# Shaping a nanobody against a bacterial ankyrin repeat protein

The target is a bacterial ankyrin repeat-containing protein, possibly one domain of it.

Target sequence: MSALHNLVEQAYEQAKHGKWDPLLSEWSEWPQIARRCCHYQKASSGWTFLHQAAYFGHEAACRALIRAGASLDSMTGKEQTAADIARDQGHSRLAELLRRAAQVSKVHWVSPNDPDLLPSSSAWSEATERRAQEAMLVAYAGGVVRIAKGARYFADSFERTLVGWHGTYDPPCGMDGESALPTA

Starting nanobody, numbered sequentially along the chain: QVQLQESGGGSVQAGGSLTLSCAASGYTDSIVIMGWFRQAPGKENEGVAAILVDTGYKTYADSVKGRFTISRDNAKDTVYLRMNSLKPEDTAIYYCASRTVDNGLSSRFAYWGQGTQVTVSS

Folding the sequences together gives this model.
């Protein structure tokens, strides 16, 4: 096993014991570690970091994991999603947040397993404008949407990259260029 | 139980180049991140560049972006800092540091070299 994989397993044990503040600090400083963590699934239980964050009712951790590419559809060995775990633990607001996050990822908009790819979203009603601080590789429809450094793109309320049906990252405008962006 | 040894420091004129090396030994399979830090006289220690060993992902301080390049020899446990377009402000003791699995999630670099002096004169 690589040293990075072993660090991810140690991080999982800390998440399992509710030690989220050090994890969030680490992930903020090293996004590439966050991307590895969010794809980790414990072989014996099927739990992911997102399941652990949901169990503890930790919204900030859930949001960090979703932004990094965590799957909302991953199931434990007992066939539970993170939203199911949150609900069962009485975290009703968080369960609703996780269910809402899961509604956008169907067919082409995915949370990838590849840690080098960023997640995509179809939730254009939640769009916020961003500028790419570095080149971005975004998973869409089994392929990759490439966004150049400095380019304008849009993110949903979970900070996932918005991609249109044709694999573009401009807002969908089916008409005379009128934006589909949300109005105040 | 990681030992780090820097080399390649010295004196150069402004605009010159130097390449620093950091050789790691001991339990090097435990290393997750290797980095370069520097401390100028009377100033705080600052991060210069770092590399995530398994992926090759690199970060740089804003003050050195475009001038410095961190790299790693995959066959050896050695990290390099290529420093181009050196300025008098780059004068400092440069330290190699590593973060290992044994560090846990503290984000701290636990293993440090002795440092190598870089002096840039105008």
């Amino acid at each position: 096993m690589s040293a990075l994989h072993n660090l991810v397993e140690q991080a999982y044990e800390q998440a399992k014991h509710g030690k989220w503040d050090p994890l969030l600090s680490e992930w903020s400083e090293w996004p590439q570690i966050a991307r590895r963590c969010c794809h980790y699934q414990k072989a014996s239980s099927g739990w992911t970091f997102l399941h652990q964050a949901a169990y503890f009712g930790h919204e900030a951790a859930c949001r960090a994991l979703i932004r990094a590419g965590a799957s909302l559809d991953s199931m434990t060995g007992k066939e539970q999603t993170a939203a199911d775990i949150a609900r069962d633990q009485g975290h009703s607001r968080l369960a609703e947040l996780l269910r809402r996050a899961a509604q956008v990822s169907k067919v082409h908009w995915v949370s990838p397993n590849d840690p080098d790819l960023l997640p995509s979203s179809s939730a254009w009603s939640e769009a916020t404008e961003r500028r790419a601080q570095e080149a971005m590789l975004v998973a869409y429809a089994g392929g990759v949407v490439r966004i150049a450094k400095g380019a304008r793109y849009f993110a949903d309320s979970f900070e996932r990259t918005l991609v249109g049906w044709h694999g573009t990252y401009d807002p969908p405008c089916g008409m005379d260029g009128e934006s589909a962006l949300p109005t105040a | 139980q990681v030992q780090l040894q820097e080399s390649g420091g010295g004196s150069v004129q402004a605009g010159g180049s130097l390449t620093l090396s950091c050789a790691a030994s001991g339990y090097t399979d435990s290393i997750v991140i290797m980095g370069w830090f520097r401390q100028a006289p009377g100033k705080e220690n600052e991060g210069v560049a770092a590399i995530l060993v398994d992926t090759g992902y690199k970060t740089y301080a804003d003050s050195v972006k475009g001038r410095f390049t961190i790299s790693r020899d995959n066959a050896k446990d050695t990290v390099y800092l290529r420093m181009n377009s050196l300025k008098p402000e780059d004068t400092a003791i440069y330290y190699c540091a590593s973060r290992t699995v044994d560090n846990g999630l503290s984000s701290r670099f636990a293993y440090w070299g002795q440092g190598t002096q870089v002096t840039v004169s105008s």

All structures and effects on binding here are computational predictions, not measurements.

## 1. D54I and Y57R

What happens when the binder's CDR2 loop takes D54I and Y57R?

Prediction: Computed binding goes down sharply. In the parent sequence, Asp54 hydrogen-bonds to target Ser2 and the Leu4 backbone, while Tyr57 lies against target Trp30 and Gln32. Isoleucine's side chain cannot form those bonds, which may matter, but the variant has no reliable placement to inspect.

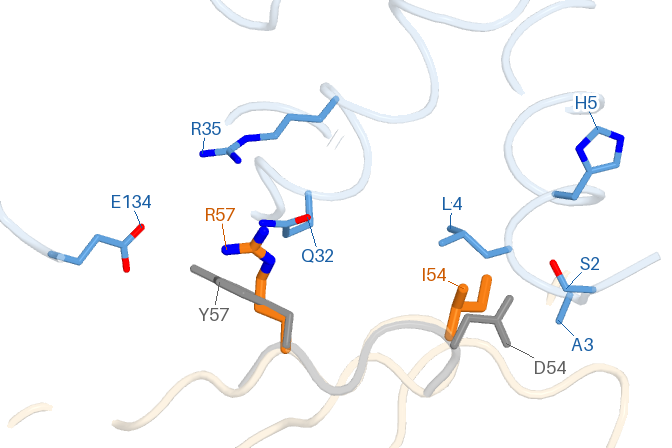
D54I and Y57R overlaid on the parent pose near target Ser2, Leu4 and Gln32, with old side chains gray, new ones orange and target residues blue. The close-ups each come from a single predicted structure, whose polar contacts are dashed; the text follows the consensus of the predictions, so the two can differ.

## 2. G104E and L105F

How does CDR3 respond to G104E and L105F?

Prediction: Computed binding goes down. Binder Leu105 nestles among target Leu7, Ala11, Gln14, Leu23 and Glu26, whereas phenylalanine reaches only Gln14 and Pro22. The ring may fit poorly between these helices, though Glu104, which finds no lasting partner, could also be responsible.

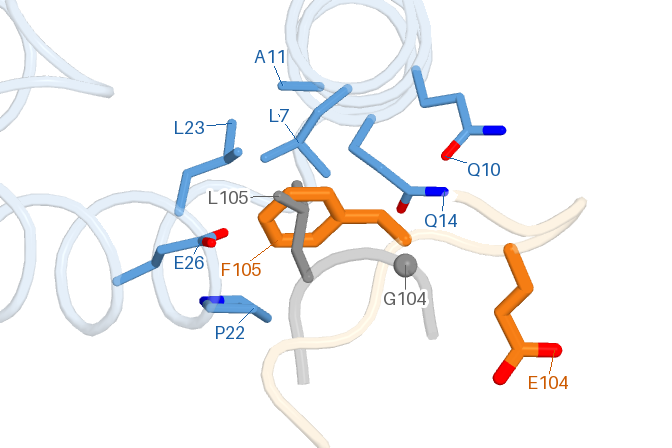
G104E and L105F near target Leu7, Gln14 and Pro22.

## 3. D29E and L105I

What about D29E in CDR1 with L105I in CDR3?

Prediction: Computed binding goes up, and this variant becomes the parent sequence. Ile105 keeps all of leucine's partners and adds target Pro22, while binder position 29 still only grazes target Ala3. A snugger fit at 105 is the likelier explanation, although neither change is tested alone.

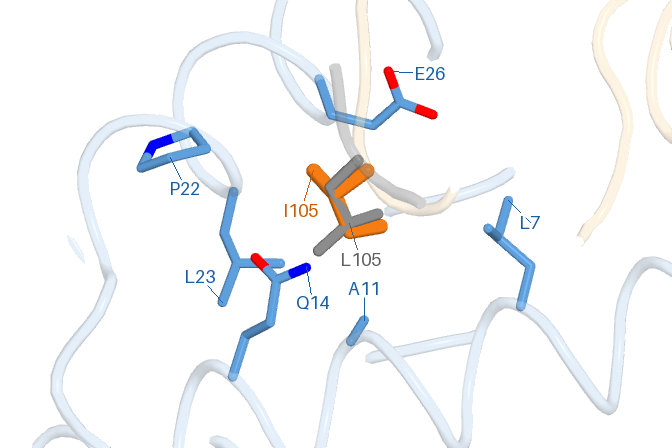
L105I among target Leu7, Ala11, Pro22 and Leu23.

## 4. S30F, I33L and D54H

Where do S30F and I33L in CDR1 lead when joined by D54H?

Prediction: Computed binding falls steeply, leaving no dependable complex. Binder Ser30 had skimmed target Ala3, and binder Ile33 had rested on target Trp30. Histidine removes the acid beside target Ser2, a plausible cost, but either CDR1 change could hurt too.

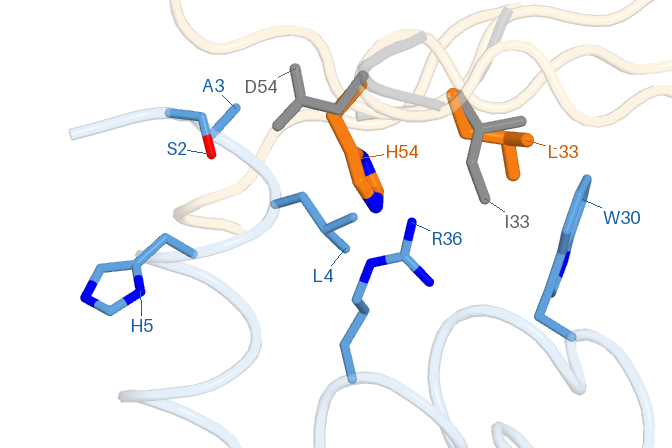
D54H and I33L overlaid on the parent pose near target Ser2, Leu4 and Trp30.

## 5. L52S and Y57N

Suppose CDR2 takes two small polar residues, through L52S and Y57N. What follows?

Prediction: There is a large drop in computed binding, and the nanobody's position becomes uncertain. The parent's Leu52 touches target Leu4, Trp30, Gln32 and Ile33, with Tyr57 also covering Trp30. Shrinking both probably leaves this largely hydrophobic patch poorly buried.

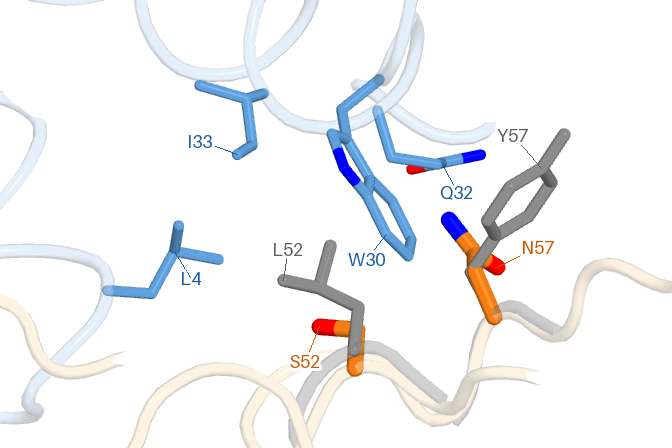
L52S and Y57N overlaid on the parent pose near target Leu4, Trp30 and Gln32.

## 6. G104S and S106N

What do G104S and S106N do on either side of binder Ile105?

Prediction: They lower computed binding. Gly104 had brushed target Leu7 and Gln10, and Ser106 target Glu26; neither replacement holds a contact. Ile105 also loses target Ala11, suggesting that its neighbours influence how it sits.

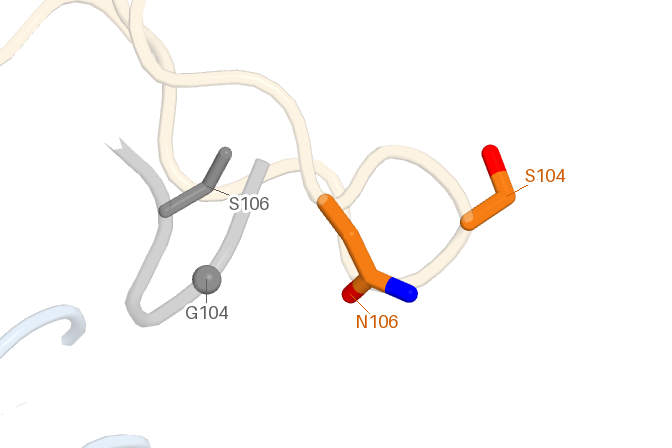
G104S and S106N, with the parent binder overlaid on the variant's pose.

## 7. I31L and G104E

How does G104E fare alongside I31L in CDR1?

Prediction: Computed binding goes far down, with no trustworthy placement. Binder Ile31 had only slight contact with target Ala3, as had Gly104 with target Leu7 and Gln10. Such light contacts do not explain so large a loss.

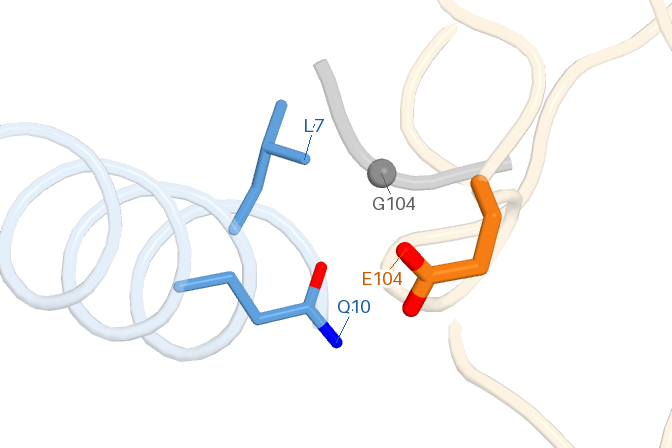
G104E overlaid on the parent pose near target Leu7 and Gln10.

## 8. T55Q and V101K

What comes of T55Q in CDR2 and V101K in CDR3?

Prediction: Computed binding drops heavily, and no convincing complex emerges. Binder Thr55 had been marginal, near target Leu4 and Arg36, but Val101 had leaned on target Asn6 and bonded through its backbone to Gln10. A long, charged lysine may be hard to accommodate against that helix.

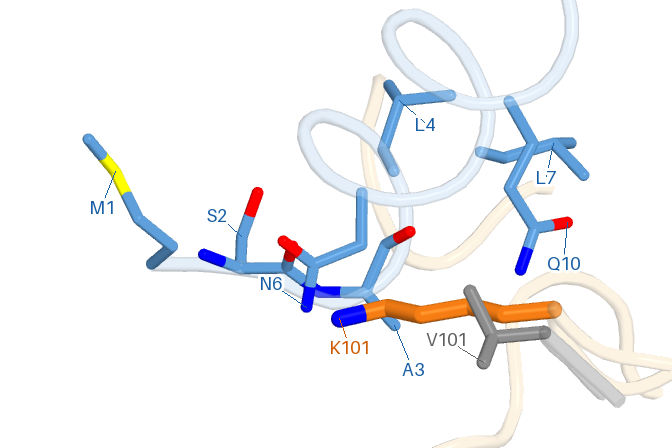
V101K overlaid on the parent pose near target Asn6, Leu7 and Gln10.

## 9. L52P and S106R

Which way do L52P in CDR2 and S106R in CDR3 move the design?

Prediction: Computed binding goes down a long way, and the pose is unreliable. Proline probably gives up Leu52's packing around target Leu4 and Trp30 and may distort the backbone. Arginine replaces a serine near target Glu26, but there is no evidence that the charges pair.

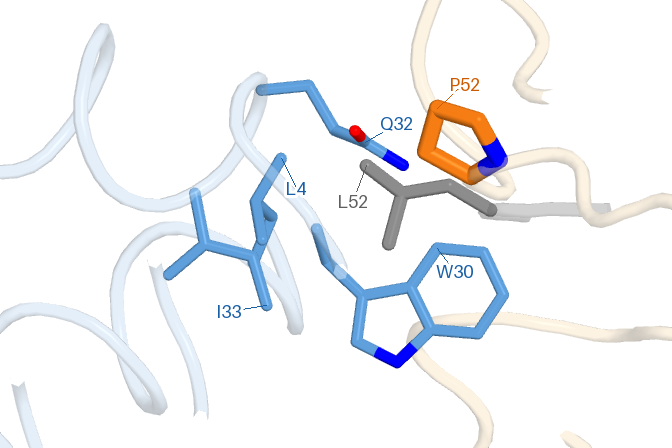
L52P near target Leu4, Trp30, Gln32 and Ile33.

## 10. S30G and D54E

What if S30G trims CDR1 while D54E lengthens the CDR2 acid?

Prediction: Computed binding rises, and both changes enter the parent sequence. Glu54 keeps the hydrogen bond to target Ser2 and the contact with Leu4, exchanging the bond to Leu4's backbone for a salt bridge with Arg36. Binder Thr55 gains a hydrogen bond to target Gln32, while Gly30 stays peripheral. The acid's extra reach may help, though glycine's share is unknown.

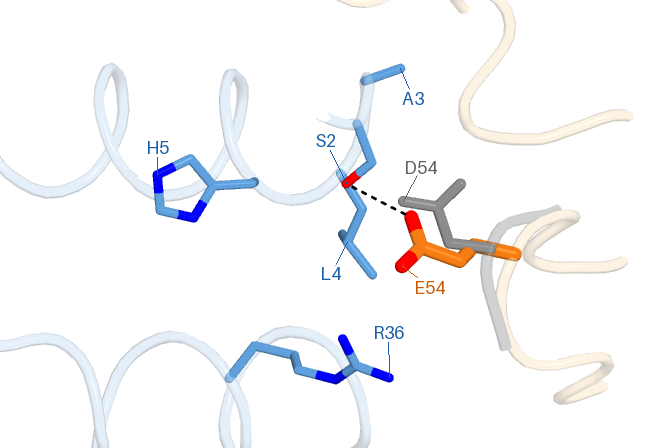
D54E near target Ser2, Leu4 and Arg36.

## 11. V32L, Y57Q and S106A

What is the effect of one change in each loop: V32L, Y57Q and S106A?

Prediction: Computed binding goes up, so all three are carried forward. Binder Leu32 adds target Leu4 to valine's contacts with Ala3 and Leu7. Gln57 gives up target Pro31 but stays against Trp30 and Gln32, and hydrogen-bonds to the latter's backbone. Ala106 meets target Pro22 and bonds through its own backbone to Glu26. Binder Val101 also gains target Ala3 and Leu7, so the benefit may be spread across the loops.

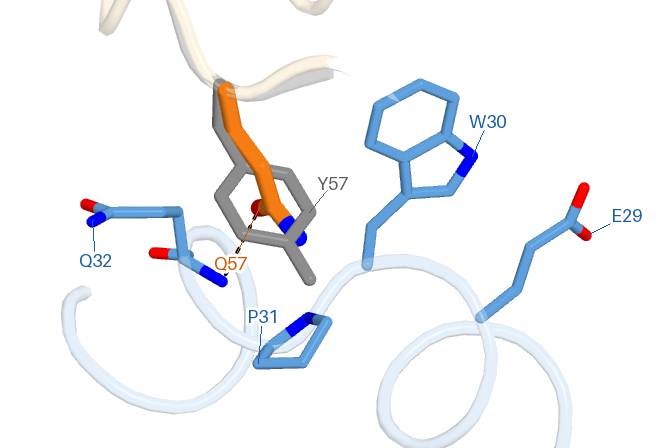
Y57Q near target Trp30, Pro31 and Gln32.

## 12. I33T, T59N and I105F

How do I33T, T59N and I105F compare with this parent sequence?

Prediction: Computed binding is far lower. Binder positions 33 and 59 still touch target Trp30, and Asn59 even adds a bond to the target's Glu29 backbone. However, Phe105 loses target Pro22, Leu23 and Glu26 while gaining Gln10, and binder Val101 loses its bond to Gln10. The ring again seems to bridge the two helices poorly.

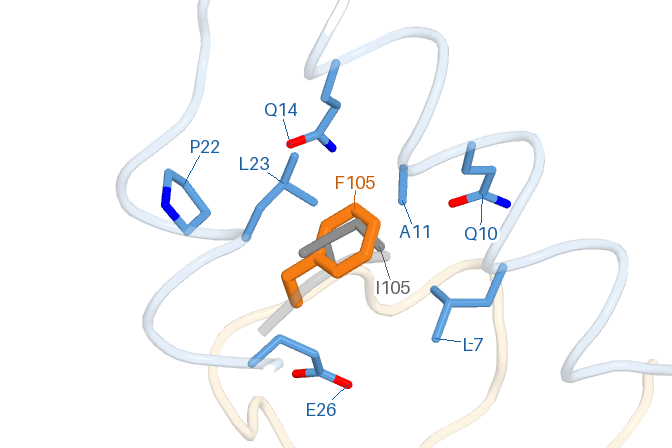
I105F near target Leu7, Gln10, Gln14 and Leu23.

## 13. R99H and V101N

What happens to the design with R99H and V101N in CDR3?

Prediction: Computed binding plunges, with no credible docking. Binder Arg99 had formed a salt bridge with target Glu26, which the shorter, mostly neutral histidine is unlikely to keep. Asparagine may also suit target Ala3 and Leu7 less well than valine does.

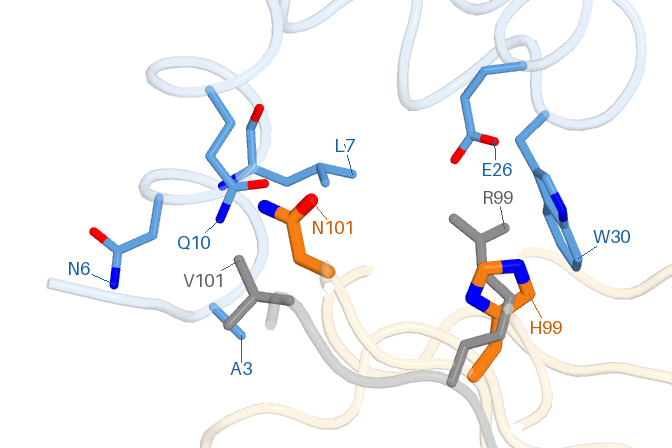
R99H and V101N overlaid on the parent pose near target Asn6, Leu7 and Glu26.

## 14. I51V and G104A

I51V removes one carbon from CDR2, and G104A adds one to CDR3. What results?

Prediction: Computed binding declines. Both positions remain at the fringe, 51 by target Trp30 and 104 by target Leu7. Yet binder Val101 loses Leu7, and Ile105 loses target Pro22 and Leu23. Glycine may permit a loop shape that seats these neighbours.

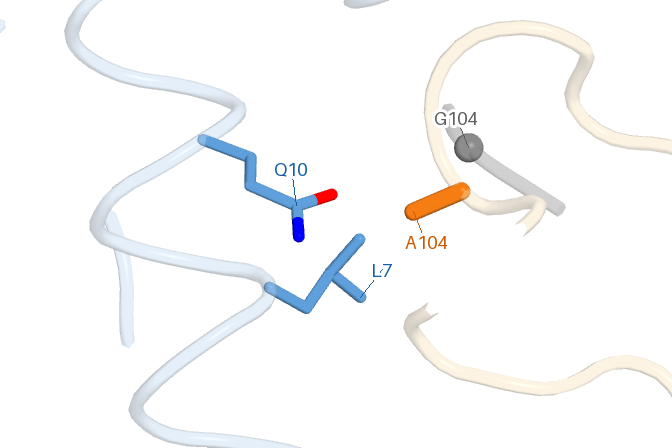
G104A near target Leu7 and Gln10.

## 15. G104Y and I105L

What does G104Y do when I105L restores the original leucine?

Prediction: The pair takes computed binding down. Tyr104 gains packing against target Leu7 and Glu26, but Leu105 retains only Gln14, and binder Ala106 loses its hold on target Pro22 and Glu26. The new ring appears to make contacts at its neighbours' expense.

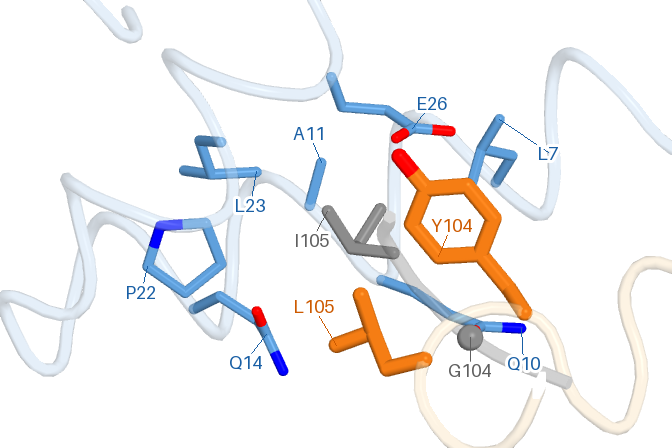
G104Y and I105L near target Leu7, Gln14 and Glu26.

## 16. I33V and Q57F

How do I33V and Q57F fare around target Trp30?

Prediction: Computed binding goes down. Both new residues still touch Trp30, and Phe57 adds target Pro31, but the hydrogen bond to the Gln32 backbone disappears. That bond may be worth more than the added packing, or the smaller valine may cover Trp30 less well.

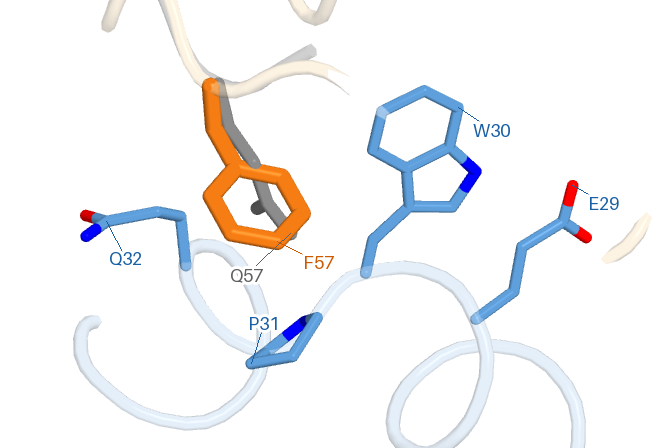
Q57F near target Trp30, Pro31 and Gln32.

## 17. I51W, E54F and I105W

What do three aromatic changes, I51W, E54F and I105W, bring?

Prediction: Computed binding goes down greatly, and the complex cannot be placed with confidence. Phenylalanine cannot keep Glu54's hydrogen bond to target Ser2, and tryptophan may overfill Ile105's niche between the helices. Binder Ile51 had hardly met target Trp30, so its role is unclear.

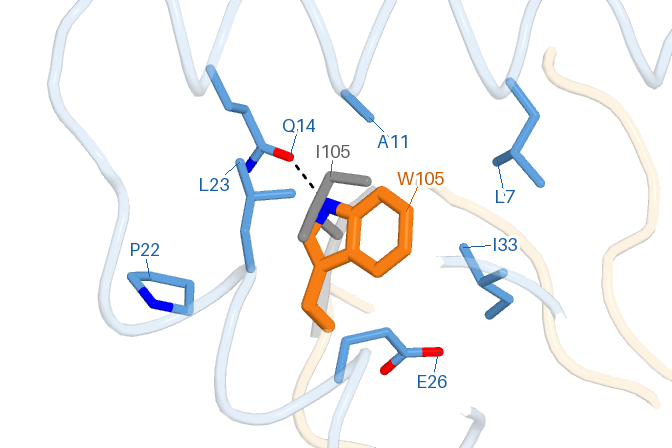
I105W overlaid near target Leu7, Ala11, Gln14 and Leu23.

## What this target wants

The best design is variant 11, carrying D29E, S30G, V32L, D54E, Y57Q, L105I and S106A. Its interface is confidently modelled, and its computed binding is far above the starting nanobody's.

Final sequence: QVQLQESGGGSVQAGGSLTLSCAASGYTEGILIMGWFRQAPGKENEGVAAILVETGQKTYADSVKGRFTISRDNAKDTVYLRMNSLKPEDTAIYYCASRTVDNGIASRFAYWGQGTQVTVSS

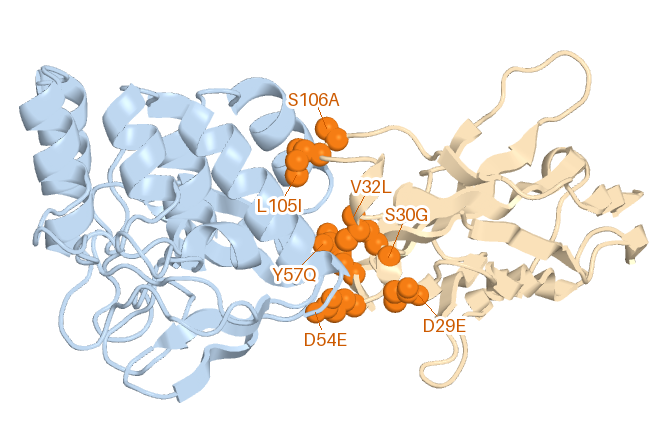
The final complex, with the target pale blue, the binder pale orange and side chains that differ from the start as orange spheres.

In CDR3, the predictions favor aliphatic side chains against the target helices: Ile105 spanning Leu7, Ala11, Pro22 and Leu23, and Val101 on Ala3, Asn6 and Leu7. Binder Arg99 and the backbone of Ala106 hold target Glu26.

In the other loops, they favor Leu32 against target Ala3, Leu4 and Leu7, with binder Ile33, Ala50, Leu52, Gln57 and Thr59 surrounding target Trp30. Gln57 also supplies a hydrogen bond to the target backbone. Position 54 appears to want an acid that bonds to target Ser2; its salt bridge with Arg36 does not persist in the final model.

Predicted binding is lower in variants that put an aromatic ring at 105, replace Gly104 or Leu52, remove the acid at 54, or make 101 polar. Because every variant combines changes, these preferences are inferred from patterns rather than isolated effects.